# Fitting a nanobody to YhbY

The surface this nanobody covers on YhbY, a bacterial RNA-binding protein involved in ribosome assembly, is a patchwork of helices and loops bearing hydrophobic, polar and charged side chains.

Target sequence: MYLIGKPAKYLRGLGHHLSPMAMIGKEGITDNLVAAVDNVLNAHELVKVKLQDGCPYEKKEAAELLAQKTKSAIAQIIGKTFLLYRENKKLKDDKKISVPKK

Starting nanobody: EVQLVESGGGLVQAGGSLGLSCSASGLIFSFIIMGWYRQAPGKQREFVARIIGGIDTRYADTVKGRFTISRDNAKNTVYLQMNSLKPEDTAVYYCSSLDAGGLEYWGQGTLVTVSS

The two are predicted to dock like this:
Amino acid sequence: MYLIGKPAKYLRGLGHHLSPMAMIGKEGITDNLVAAVDNVLNAHELVKVKLQDGCPYEKKEAAELLAQKTKSAIAQIIGKTFLLYRENKKLKDDKKISVPKK
Amino acid sequence: EVQLVESGGGLVQAGGSLGLSCSASGLIFSFIIMGWYRQAPGKQREFVARIIGGIDTRYADTVKGRFTISRDNAKNTVYLQMNSLKPEDTAVYYCSSLDAGGLEYWGQGTLVTVSS
């Protein structure tokens, strides 16, 4: 699922300041990678993923597959990176991203 | 190993200003969230401010308008500018962050004393 509108714009702005926290290499999207991305989304609601040399997917394909497997939304695809978002309603308010609703 | 080191604490007169910084080392991923907490003698640690990325800020009501959190991602450093300081702001100030998996890290703290 692709985020649109003000929420997507806000998250892209946040993503500018993030370093990649997960990498897709020559082995592709493995169960271990999915679990690692899931853990990051649980802790931070947002993850930047980078495609490394040897990755068997194009960036759009990789983003869509990983978003499906983690039940997350795509906020951005740019260069060799993409940004996934998943709200965690169990996080304390001071840990949550202030995503605009309008 | 992840380390957070605060600096900038000291003695300042009421009405004065003081800038704190927190340097992070050992984190392979960028800081998504950096926060400041404080603990006065005999009191529970309380939230002061946090920043997510470079732009998503939140402040405790008691410091809103007086304190400003900011960060320099290139230096892995978060800042707390404290203006219009009051004796009630006297505390040990702690920097905090999470790694990619959500494990919390805390600095050793820096003492801020505001004299009346």

Residues are numbered sequentially along each chain, not by an antibody scheme. All edits fall in the nanobody's binding loops, the CDRs. The structures and the shifts in binding are computed, and none has been checked experimentally.

## 1. What does F29M + L98W + G102E do?

Predicted binding is far weaker. Originally, CDR1's Phe29 rests on target Met21, while in CDR3 Leu98 meets target His44 and Gly102 grazes it. Bulkier CDR3 residues may crowd this spot, but no reliable complex emerges to show it.

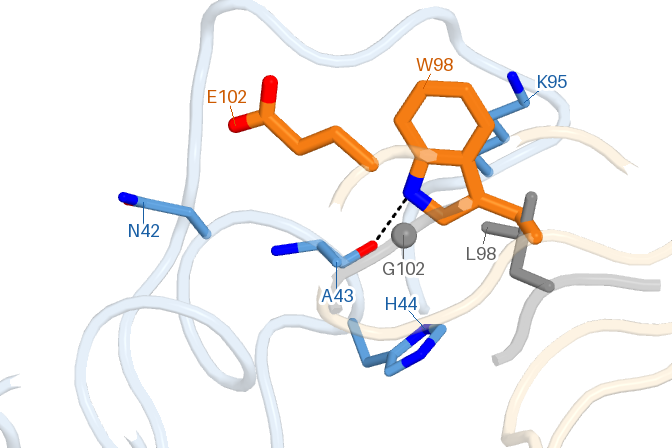
L98W + G102E near target Ala43, His44 and Lys95, with old side chains gray, new ones orange and target residues blue. Here and below, any dashes link polar atoms that lie close in one sampled model; the text goes by what most predictions agree on, which may be fewer bonds.

## 2. How does I55V + R58Y fare?

It leaves predicted binding much weaker, with no convincing placement. In the starting CDR2, Ile55 lies against target Leu14, and Arg58 hydrogen-bonds to target Ser98 and the Asp93 backbone. Tyrosine probably cannot reproduce those bonds.

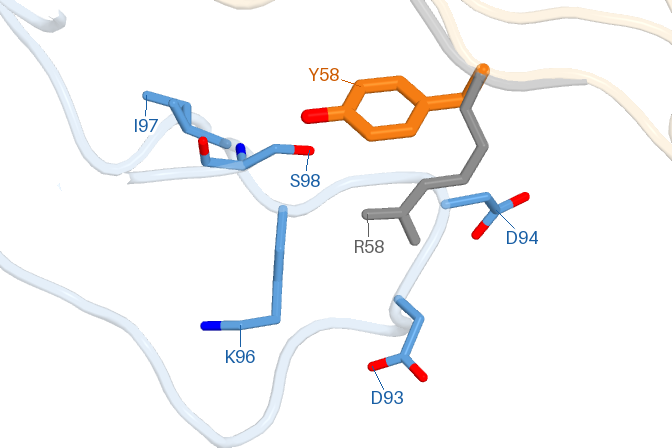
R58Y overlaid on the earlier pose, near target Asp93 and Ser98.

## 3. What about F29D + L98F?

Predicted binding weakens sharply. Binder residue 29 trades hydrophobic contact with target Met21 for a hydrogen bond to Ser19, and the binder's Ile32 loses Met21 too. Uncovering that methionine may outweigh the new Phe98's packing against target His44 and Lys95.

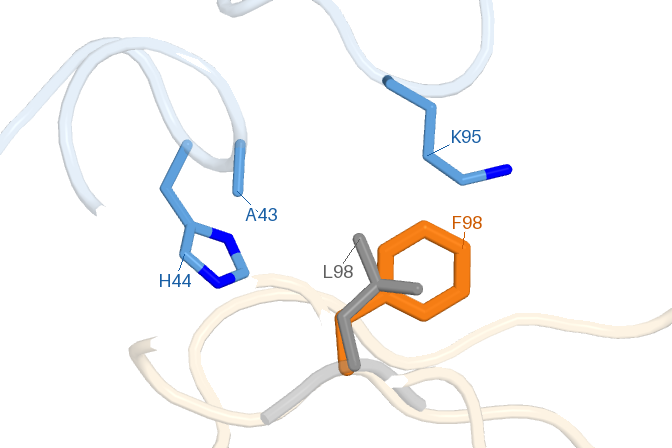
L98F beside target His44 and Lys95.

## 4. What follows from D56L + G101E?

Much weaker binding is predicted, and the docking is uncertain. CDR2's Asp56 hydrogen-bonds to target Tyr10 and Ser98, which a leucine side chain cannot do. That seems the likelier cost, since CDR3's Gly101 only brushes target Ala43.

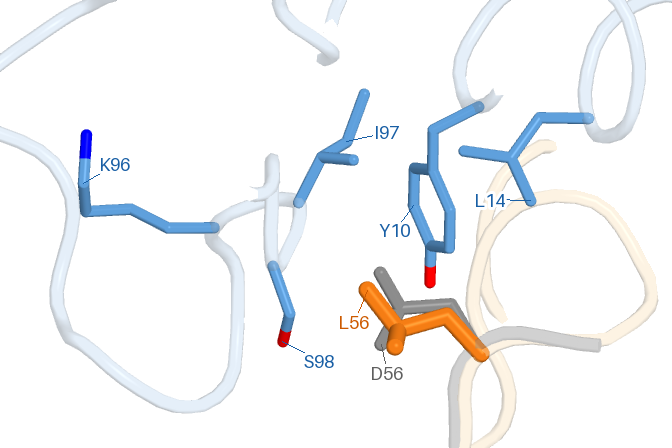
D56L overlaid on the earlier pose, near target Tyr10 and Ser98.

## 5. Where does S30N + G101Y lead?

Predicted binding is about the same. CDR1's Asn30 hydrogen-bonds to target Ser19 but loses serine's packing, while Tyr101 reaches target Ala36, Asn39 and Val40. The salt bridge from binder Glu104 to target Lys95 disappears, perhaps cancelling the gain. The start remains the best design so far.

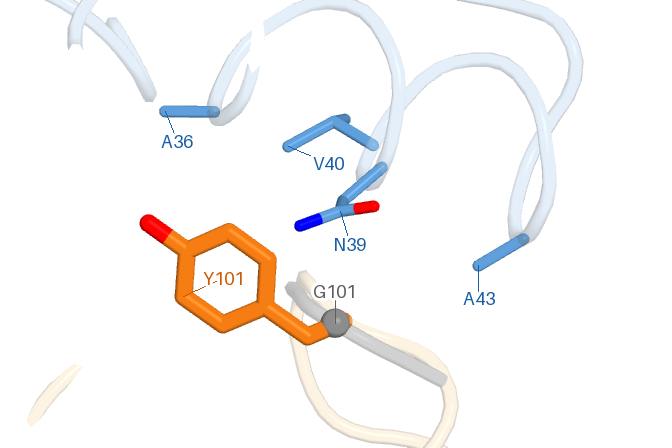
G101Y beside target Ala36, Asn39 and Val40.

## 6. What does S30N + L98D change?

Predicted binding is stronger, making this the best design so far. Asn30 sits against target Leu18 and Ser19, without serine's hydrogen bond. Binder residue 98 swaps packing on target His44 for a salt bridge to Lys95. That charge pairing plausibly drives the gain, though it is not tested alone.

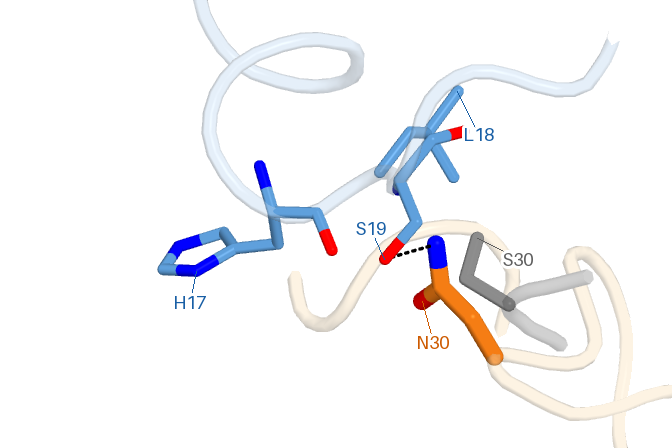
S30N beside target Leu18 and Ser19.

## 7. How does I33V + G53R + G101L turn out?

The trio gives far weaker predicted binding and no dependable structure. CDR1's Ile33 leans on target Lys95 beforehand, and CDR2's Gly53 skims target Leu14 and His17. Arginine may not fit there, although the other edits could also contribute.

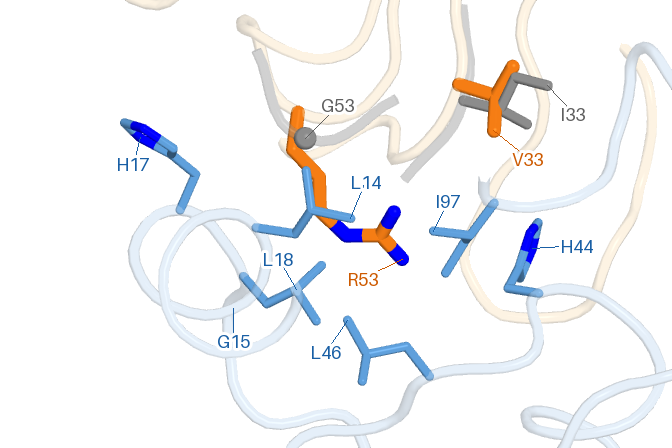
G53R + I33V near target Leu14, His17 and His44.

## 8. What happens with I55P + D56E?

Predicted binding is much weaker, with the pose unresolved. Proline could distort CDR2 where Ile55 meets target Leu14. Glutamate keeps Asp56's charge but may be too long for its hydrogen bonds to target Tyr10 and Ser98.

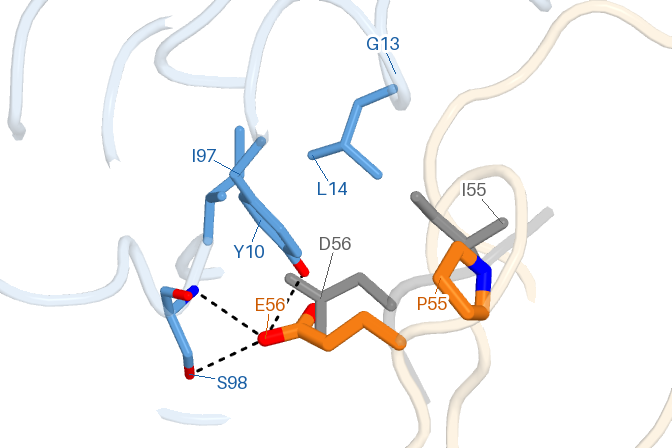
I55P + D56E near target Tyr10, Leu14 and Ser98.

## 9. What comes of N30P + R50F + I55R?

Far weaker binding is expected, and no trustworthy complex forms in the model. CDR2's Arg50 hydrogen-bonds to the target backbone at Asp94 and Lys96, a job phenylalanine cannot do. Stiffening CDR1 and putting a charge beside target Leu14 may add to the cost.

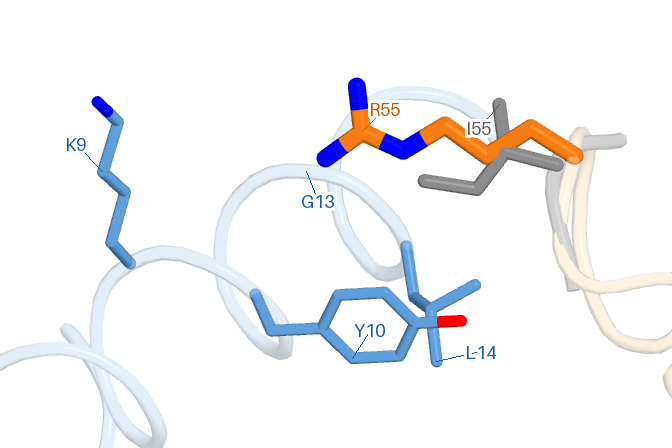
I55R overlaid on the earlier pose, near target Tyr10, Gly13 and Leu14.

## 10. How does F29K + I32V + A100V compare?

Predicted binding strengthens, and all three edits carry forward. CDR3's Val100 keeps alanine's backbone hydrogen bond to target His44 and adds packing on Met21 and Val40, a hydrophobic patch that plausibly suits its branched side chain. Val32 gives up target Met21 but keeps His44, which binder Ile33 now also meets. Binder Arg58 regains its bond to target Ser98. Lys29 makes no lasting contact, where phenylalanine grazed target Ser19.

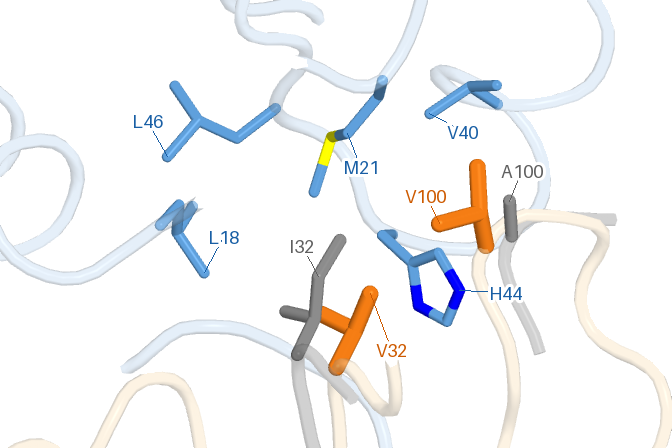
A100V + I32V beside target Met21, Val40 and His44.

## 11. What is the effect of I55L + R58Q?

The pair makes predicted binding far weaker and the placement doubtful. Leucine reshapes a side chain that lies on target Leu14 and His17. Glutamine, shorter than arginine and neutral, may miss target Asp93 and Ser98.

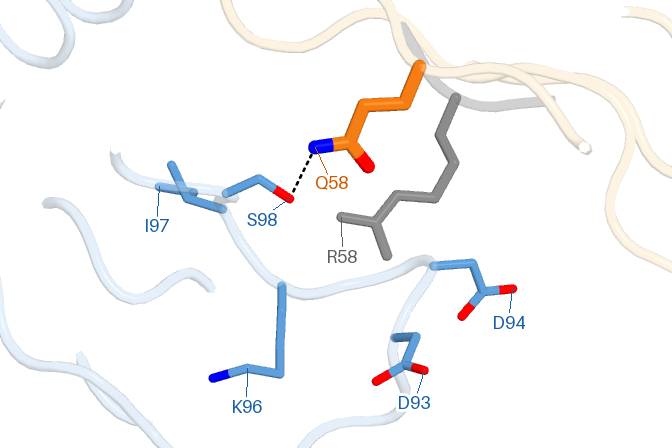
R58Q near target Asp93 and Ser98.

## 12. What about G53A + I55V?

Predicted binding is essentially unchanged, so neither edit is kept. Ala53 turns a glancing contact with target Leu18 into packing, and Val55 still covers target Leu14 and His17. Valine's tolerance here points to R58Y as the likelier problem in round 2.

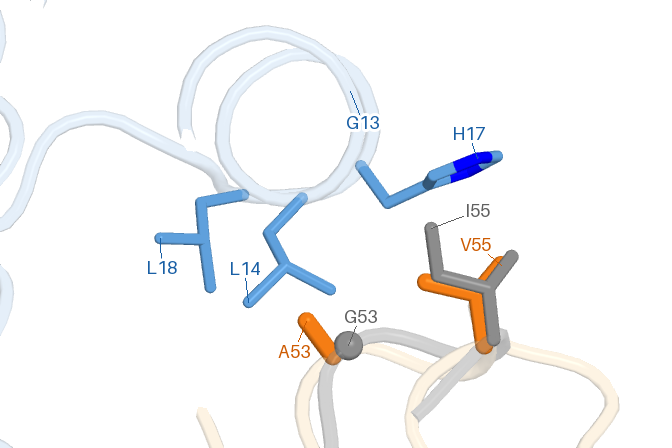
G53A + I55V beside target Leu14, His17 and Leu18.

## 13. How does R58S + D98N fare?

Predicted binding becomes much weaker, with no credible pose. Serine probably cannot reach Arg58's target partners, Asp93 and Ser98. Asparagine resembles aspartate in shape but lacks the charge for a salt bridge to target Lys95.

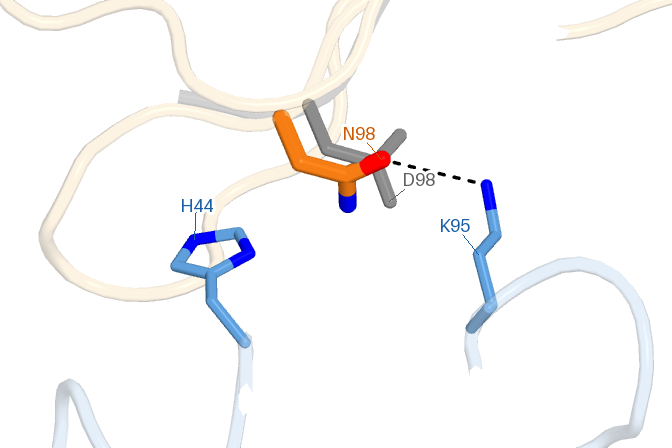
D98N near target His44 and Lys95.

## 14. What does R50D + G102R do?

It yields far weaker predicted binding and an unsettled complex. Aspartate cannot donate Arg50's hydrogen bonds and may repel target Asp94. Arg102 also adds bulk where glycine skims target Ala43 and His44.

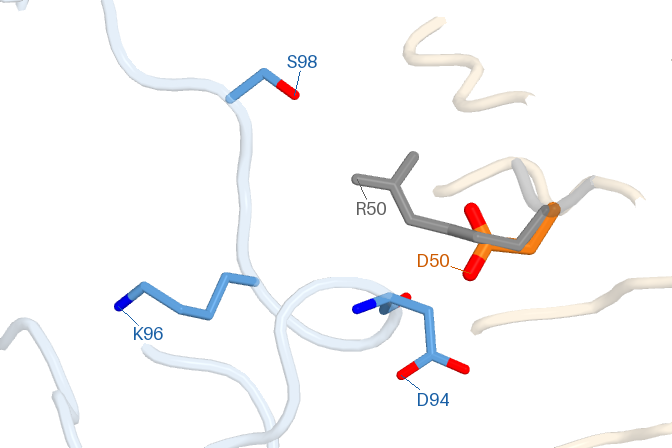
R50D overlaid on the earlier pose, near target Asp94 and Lys96.

## 15. Where does N30Q + G54T lead?

Stronger binding is predicted, and this becomes the best design so far. By now Asn30 only brushes target Ser19 and Pro20, whereas the longer Gln30 packs against Ser19 and hydrogen-bonds to its backbone. CDR2's Thr54 grazes target His17, where glycine had no stable contact. Glutamine's reach seems the likelier explanation.

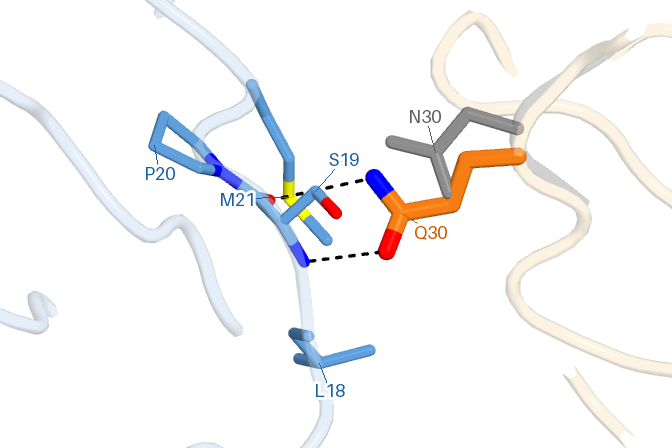
N30Q beside target Ser19 and Pro20.

## 16. What happens with T54D + V100G?

Predicted binding is far weaker. Asp54 grazes target His17 just as threonine does, but Gly100 loses both the packing on target Met21 and Val40 and the bond to His44. Binder Ile55 also slips off target Gly13. The exposed hydrophobic patch probably matters most.

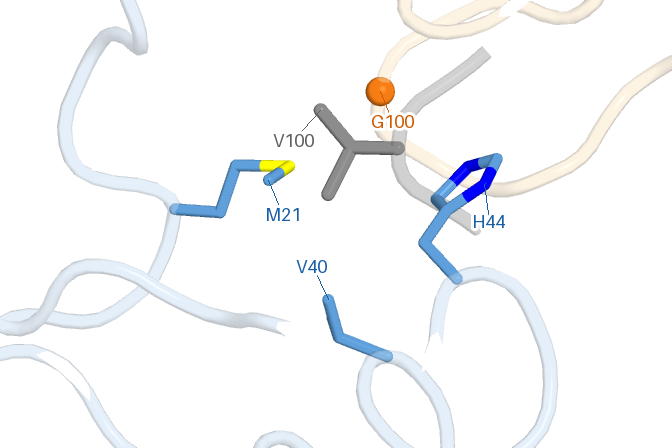
V100G beside target Met21, Val40 and His44.

## 17. How does I52F + D98Y turn out?

Predicted binding is weaker. CDR2's Phe52 retains isoleucine's contacts with target Leu14 and Ile97 and adds His44. Tyr98 packs on and hydrogen-bonds to target Lys95, but the salt bridges from binder Asp98 and Glu104 are gone, apparently a poor trade.

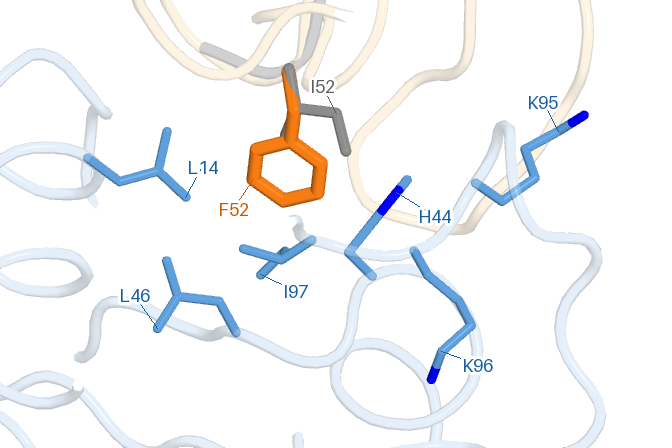
I52F beside target Leu14, His44 and Ile97.

## 18. What follows from V32E + I33E?

Predicted binding weakens greatly, leaving no reliable arrangement. Both original CDR1 residues rest on target His44, and Ile33 also meets target Lys95. Burying adjacent negative charges probably costs more than the nearby lysine repays.

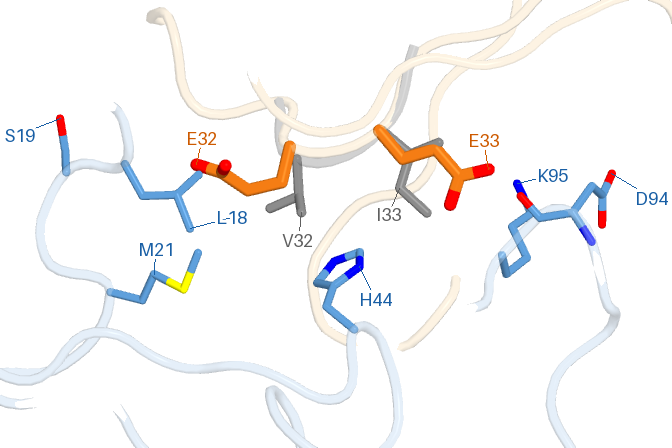
V32E + I33E overlaid on the earlier pose, near target His44 and Lys95.

## What YhbY wants from a binder

The best design overall comes from round 15. It carries F29K + S30Q + I32V + G54T + L98D + A100V, and its predicted binding is far stronger than the start's, with a confidently modelled interface.

Final sequence: EVQLVESGGGLVQAGGSLGLSCSASGLIKQFVIMGWYRQAPGKQREFVARIIGTIDTRYADTVKGRFTISRDNAKNTVYLQMNSLKPEDTAVYYCSSDDVGGLEYWGQGTLVTVSS

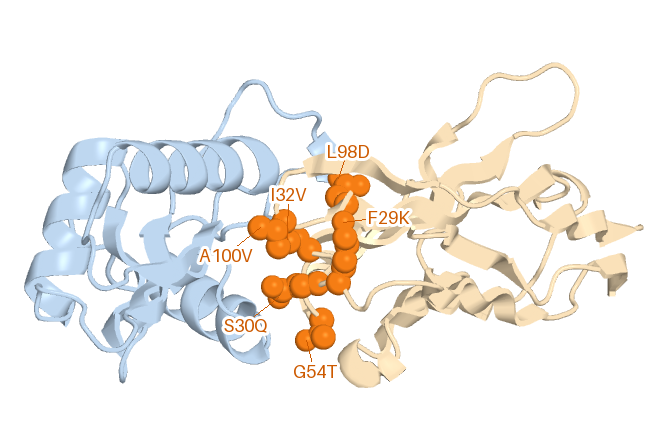
The final complex, with YhbY pale blue, the nanobody pale orange and side chains that differ from the start as orange spheres.

Every round combines edits, so preferences at single positions are inferences. In CDR2, the predictions favor keeping the polar network: Arg50 and Arg58 bonding to the target backbone at Asp93, Asp94 and Lys96, and Asp56 to target Tyr10 and Ser98. The unedited framework residues Tyr37 and Phe47 also hold target Asp94.

In CDR3, they favor acids at 98 and 104 facing target Lys95, and valine at 100 over target Met21 and Val40, with the backbone of binder residues 99 and 100 bonding to target His44. Elsewhere they favor branched hydrophobic side chains, at 32 and 33 against target His44 and at 52 and 55 against target Leu14, plus a glutamine at 30 long enough to reach target Ser19.

The predictions argue against replacing the CDR2 arginines or Asp56, removing the charge at 98, shrinking 100 to glycine, or putting charges into the hydrophobic contacts.